The target is a bacterial aminopeptidase. Its site consists mostly of loops, with short stretches of helix and strand, and is met by the third and fourth helices of a 90-residue minibinder. All structures and binding effects here are computed predictions, not experimental measurements.

Target sequence: MLCRRSFCLLWPALVVLSACAADRAPAARKIYIVTDLEGATGVYKFAQTREPGNPLGREANEYLMHDIAAVVRGLREGGATEIVVLDGHGSQAFVPHLMEPGARYITGKPRPDVLWGLDDSFDGLVLLAHHAMMGTPDGVLHHTQSSRTENRYWYNGVESGELAQVAAVAGHYGLPPILVTGDEATCREARAFFGPACVTVPVKRGISREAAVLYPFPETRAALVEGARRAMAALPDCPTYRIATPIKAKKTYLELDEKGAPVKEATKEGTITDVLQLFSF

Starting binder and first lead: MESLPGEDELFAFYGKYADPELLNRAFSLFEEALAAASPEEAEAIIREYEWYVRRGARLASRAKAGRLSPEMAVRNIRNAARRLLAFLES

Folding the sequences together gives this model.
Amino acid sequence: MLCRRSFCLLWPALVVLSACAADRAPAARKIYIVTDLEGATGVYKFAQTREPGNPLGREANEYLMHDIAAVVRGLREGGATEIVVLDGHGSQAFVPHLMEPGARYITGKPRPDVLWGLDDSFDGLVLLAHHAMMGTPDGVLHHTQSSRTENRYWYNGVESGELAQVAAVAGHYGLPPILVTGDEATCREARAFFGPACVTVPVKRGISREAAVLYPFPETRAALVEGARRAMAALPDCPTYRIATPIKAKKTYLELDEKGAPVKEATKEGTITDVLQLFSF
Amino acid sequence: MESLPGEDELFAFYGKYADPELLNRAFSLFEEALAAASPEEAEAIIREYEWYVRRGARLASRAKAGRLSPEMAVRNIRNAARRLLAFLES
């Protein structure tokens, strides 16, 4: 207290370091990150995402962990005080020895819920390394939930991908989507569903489902750090995403034979009255 | 100091659904802390209060538009207010 104003008028050699003025702990800012694998830097083939035990799968998992590390750093630089990272990829992609400090990581299955640990204590949602919905021509590895059965989903007549599915569940708890990373098509989908306040960071550009213009890792790491920092600043202005209940839901998918070959396209229709059951449809 | 954009909407919304004491206490402590602050402290205090008001006003707006339940908006505003209080009391 005494050290601040009493000395600034009198003495250059007695520069008062006002350490006590900077000692307030920052207000809590809690972020929930849902990761996938398909949207990570360097990932463009299904061979990298479907089999965790092969060399390509192991490389892809490491690429993801570096994207996560960049986002965690940027979020913390932007004021995040607590970060939870949920492994949203079906084959589970986390590499524990590459985990960036300053976050907690949820991985493995079974889990009771798809978005385990999500609640209203969080301030914002990050969708990291995601992909565009099934049928997006320039979407790298495009699919919605299952690429083998080519699932497509409509909610109240709006065809929707995993970005909308995750964001709608998080929106129930009051979390706005603040950052989306993936290919250019994923970022385009994010802007269409979430609006201009949600920050997007593309790390590659799709030519087709398994062909891409890849961006160099040093460039994507820098963009991810900066984008995550910007997302924290944008957070108060980001709207929540909602799918209005009761939801008129439609899903199409391929029925497969015992060899995994498509037999026919099937349709499921119904009503979802609780958005927390969205992933059960 | 003028009302911030959205501050009146936040207080009106919250007071409709919950006891306003928490938000009133947070505002009173904000004013007290700001009055006692050096210029550097004041910047941090104003920044944290602005963040809280902007988020709370957005939640209130989404709830009024039917894009978030009023109950969940209130819970999120309450959490933000408690975090602001903890900051101001630190």

The first mutant, R to I at position 83, is predicted to lower affinity sharply. On binder helix 4, R83 lies against target A28, hydrogen-bonds to the S121 backbone and forms a salt bridge with D123. Isoleucine can make neither polar contact, which may be why the binder cannot be placed reliably.

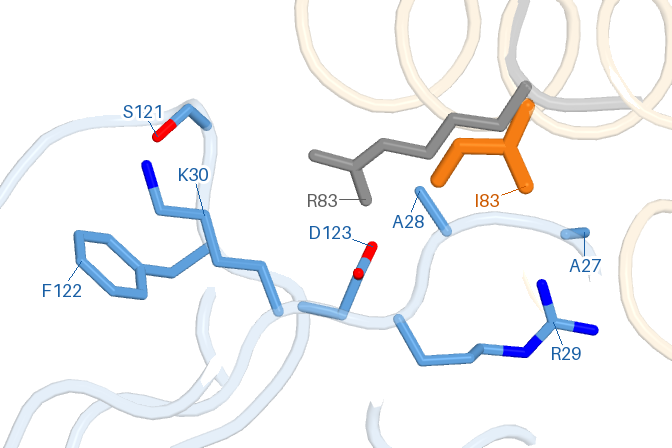
R (gray) to I (orange) at position 83, overlaid on the earlier pose, with target A28, S121 and D123 in blue. The close-ups each come from a single predicted structure, whose polar contacts are dashed; some don't hold up in repeat predictions, and the text doesn't count them.

With A to K at position 80, the binder is predicted to perform far better than the start. Alanine on helix 4 has no steady partner, whereas lysine reaches target D123, a salt bridge that probably drives the gain. The pose shifts, and binder R55 meets target P176 and trades its hydrogen bond to the G174 backbone for bonds to L235 and P236. This becomes the current lead.

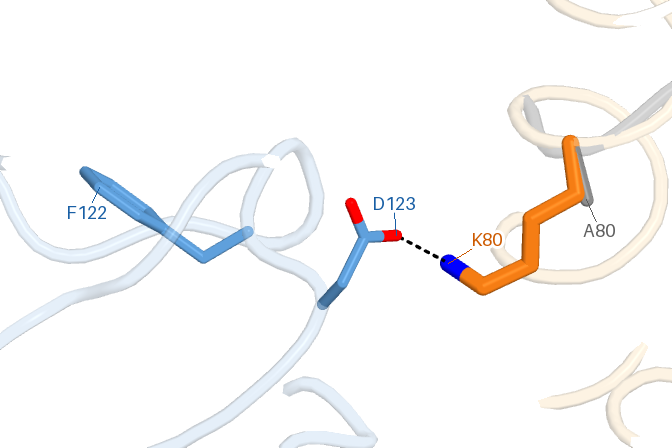
A to K at position 80 near target F122 and D123, with the old binder overlaid on the new pose.

With N to R at position 79, the modelled interaction loses strength against the current lead. Arginine keeps the hydrogen bond from helix 4 to the target D120 backbone, adding a salt bridge to D120 and packing against D120 and S121. These extra contacts do not explain the loss.

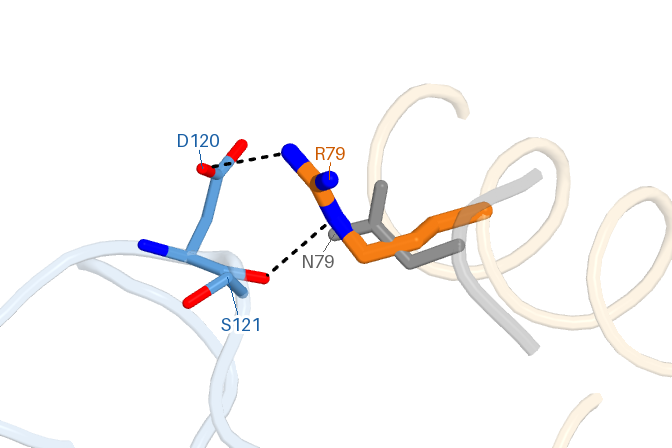
N to R at position 79, beside target D120 and S121.

Introduced into the current lead, W to R at position 51 produces a large loss in predicted binding. The tryptophan on helix 3 rests against target R29 and P236. Arginine removes the broad ring and would bring positive charge near R29, plausibly why no dependable pose emerges.

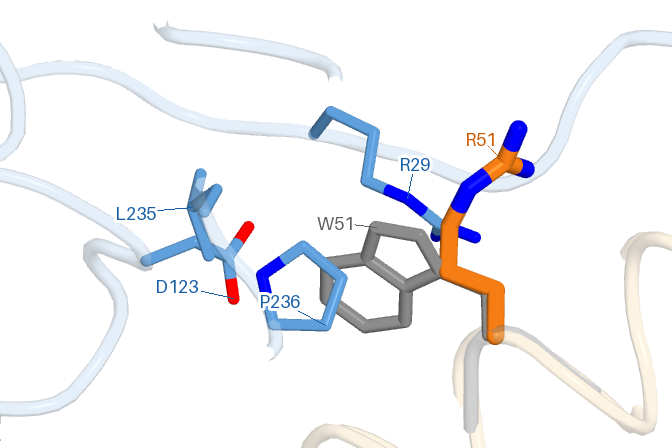
W to R at position 51, overlaid on the earlier pose near target R29 and P236.

For E to F at position 48 with N to I at position 79, the predicted outcome is a large loss of affinity. These hydrophobic side chains cannot replace binder E48's salt bridge to target R29 or binder N79's hydrogen bond to target D120. The pose is uncertain, and either mutation could be responsible.

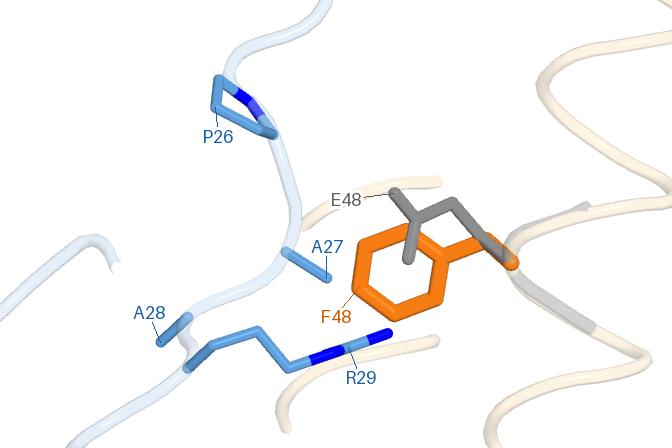
E to F at position 48, overlaid on the earlier pose near target A28 and R29.

Under N to F at position 24 and E to V at position 31, computed affinity goes down. Both lie on binder helix 2. Position 24 has no steady contact either way, while valine loses the glutamate's packing against target F7. That may contribute, though neither mutation is tested alone.

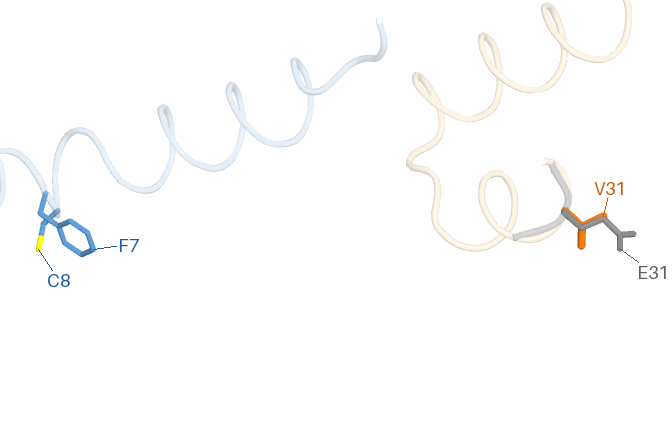
E to V at position 31, with target F7 and C8.

The mutant combining E to D at position 41 and R to A at position 58, both on helix 3, is predicted to lower affinity. Binder E41 only grazes target A22, while D41, in a shifted pose, forms a salt bridge with target R24. Alanine gives up the arginine's hydrogen bond to the target D237 backbone and merely brushes P236. The two effects cannot be separated here.

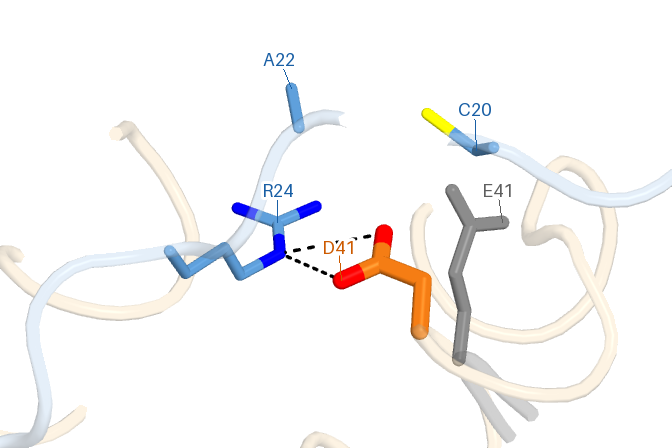
E to D at position 41, with target C20, A22 and R24.

With F to K at position 27 and F to Y at position 87, the binder is predicted to outperform the current lead. On helix 2, lysine loses the phenylalanine's contact with target R4. On helix 4, tyrosine keeps the packing along target R24 to A27 and the hydrogen bond from its own backbone to R24. The pose shifts, but the contacts offer no clear explanation. Both mutations carry forward.

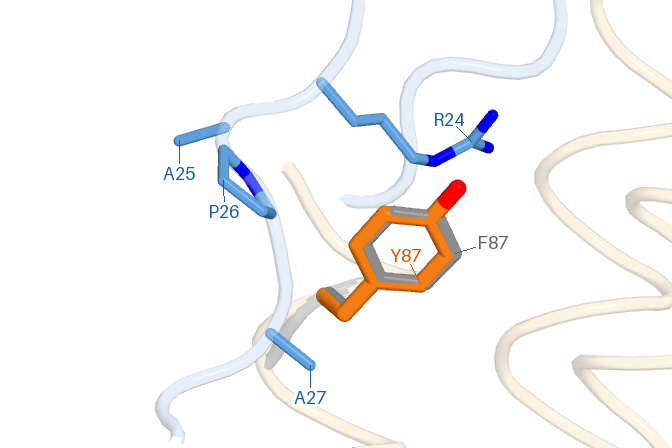
F to Y at position 87 along target R24 to A27, with the old binder overlaid on the new pose.

With E to D at position 41 alone, the modelled interaction is far weaker than the new lead's. In this pose, either acid sits near the like charge of target D23. Aspartate is one methylene shorter, but the contacts do not account for so large a drop.

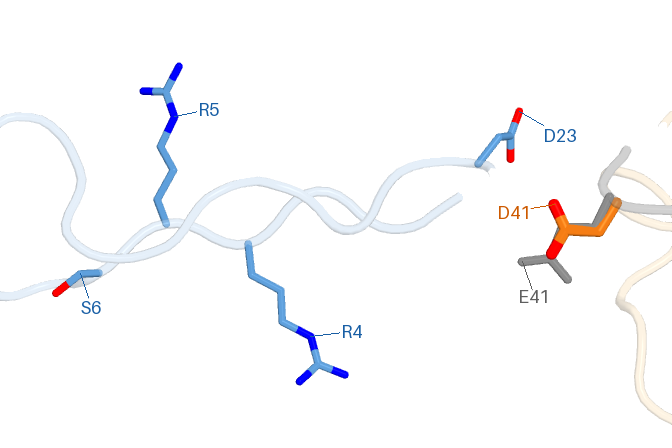
E to D at position 41, with target R4, R5, S6 and D23.

Together, R to L at position 58 and N to T at position 76 produce a large loss in predicted binding. The original residues hydrogen-bond to the target backbone at D237 and Y173, respectively. Leucine's side chain has no donor and threonine may not reach, potentially loosening both helices. No reliable pose results.

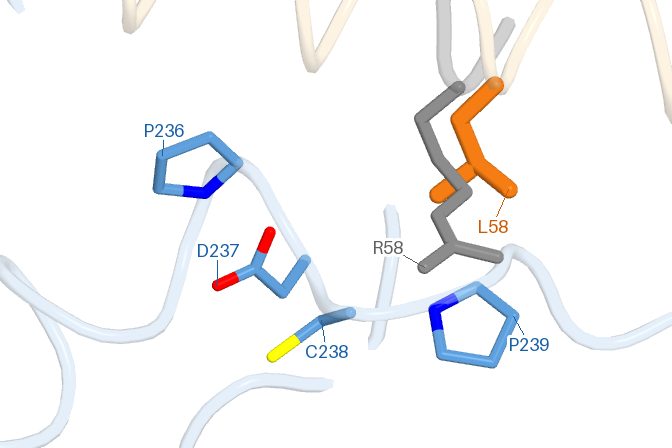
R to L at position 58, with target P236 to P239.

For R to K at position 75, the prediction is a loss of affinity. Lysine on helix 4 retains the salt bridge to target D120 and also packs against it. Charge alone seems insufficient, and arginine's flat guanidinium group may pair better with the carboxylate.

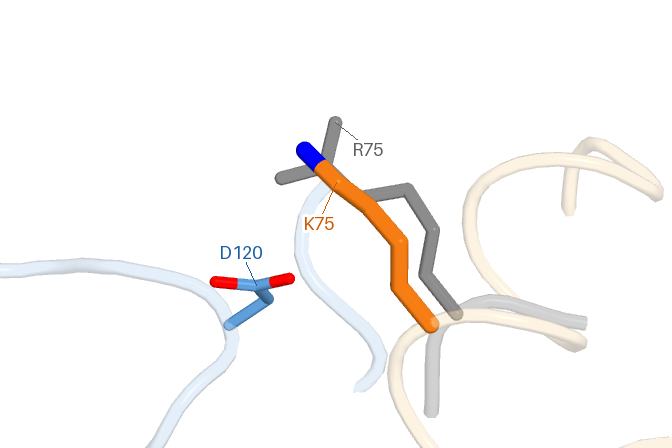
R to K at position 75, beside target D120.

Under E to K at position 48 and R to K at position 67, expected affinity falls steeply. The binder's placement becomes uncertain. Its loop residue R67 only skims target T240 and R242, so the likelier cause is the charge reversal at position 48, opposite target R29, although it is not isolated.

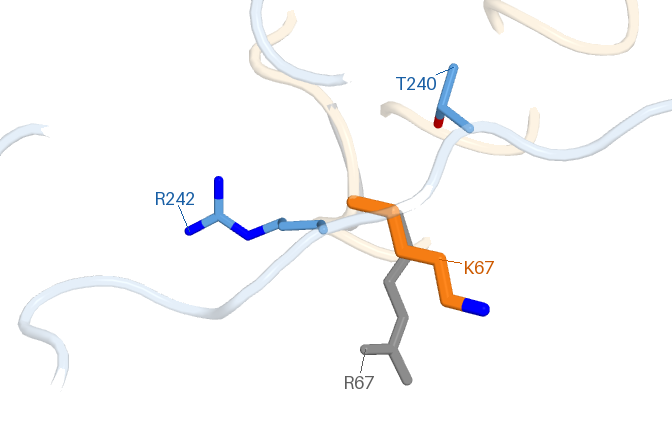
R to K at position 67, overlaid on the earlier pose near target T240 and R242.

Pairing W to R at position 51 with R to K at position 55 is predicted to lower affinity greatly. Binder R55, on helix 3, lies against target P176 and P236 and bonds to the backbone of L235, P236 and C238, a network lysine would struggle to copy. However, the position 51 mutation alone already leaves no dependable pose, as here, so the lysine's cost is unknown.

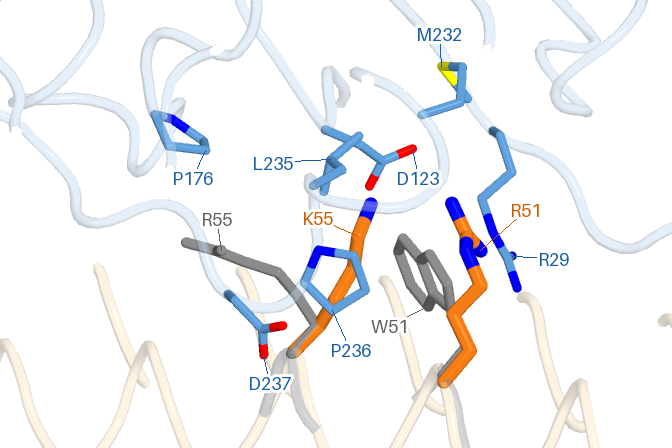
W to R at position 51 and R to K at position 55, overlaid on the earlier pose near target R29, P176 and P236.

With R to D at position 62, the binder is predicted to perform better than the current lead. Aspartate on helix 3 preserves the contacts with target P239 and the T240 backbone, and adds packing and another hydrogen bond to T240. The short acceptor appears to suit this loop. Binder R58 also gains packing against target C238 and P239, and binder R83 bonds to the target A28 backbone. The mutation is kept.

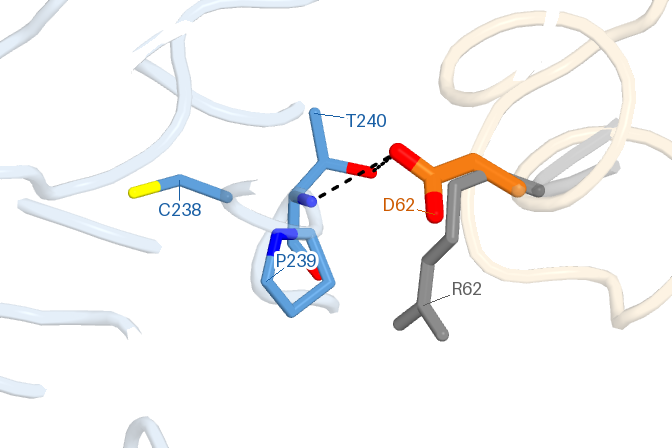
R to D at position 62, with target C238, P239 and T240.

With D to E at position 62 and R to E at position 83, the modelled interaction loses strength. Binder E62 keeps the hydrogen bonds to target T240 but no longer packs against it. Binder E83 loses the bond to target A28 and puts like charge beside D123, a probable penalty that is not tested separately. Binder R55 also trades its bonds to target L235, P236 and C238 for one to G174.

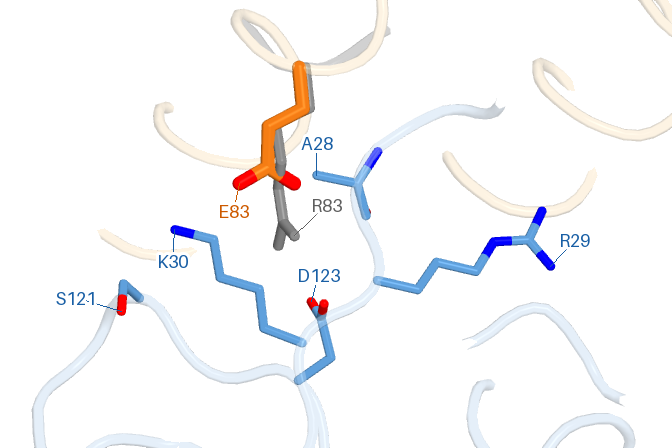
R to E at position 83, with target A28, S121 and D123.

The best design overall carries F to K at position 27, R to D at position 62, A to K at position 80 and F to Y at position 87. It has a confident modelled interface and is predicted to bind far better than the start.

Final sequence: MESLPGEDELFAFYGKYADPELLNRAKSLFEEALAAASPEEAEAIIREYEWYVRRGARLASDAKAGRLSPEMAVRNIRNKARRLLAYLES

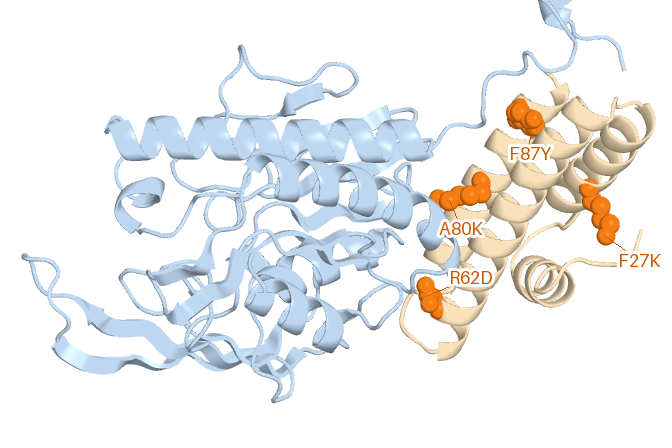
The final complex, with the target pale blue, the binder pale orange and the mutated side chains as orange spheres.

On binder helix 4, the predictions favor positive charge facing the target's acids: K80 and R83 at target D123, and arginine over lysine at position 75 for target D120. They also favor asparagine over arginine at position 79, while an aromatic ring at position 87 covers target R24 to A27 in every lead. On helix 3, they favor W51 against target R29 and P236, a short acid at position 62 for target T240, and glutamate over aspartate at position 41. Paired mutations suggest keeping the binder's acidic E48 and its hydrogen-bonding R58 and N76. The changes to avoid are those that put like charge beside target R29 or D123, or replace polar contacts with hydrophobic side chains.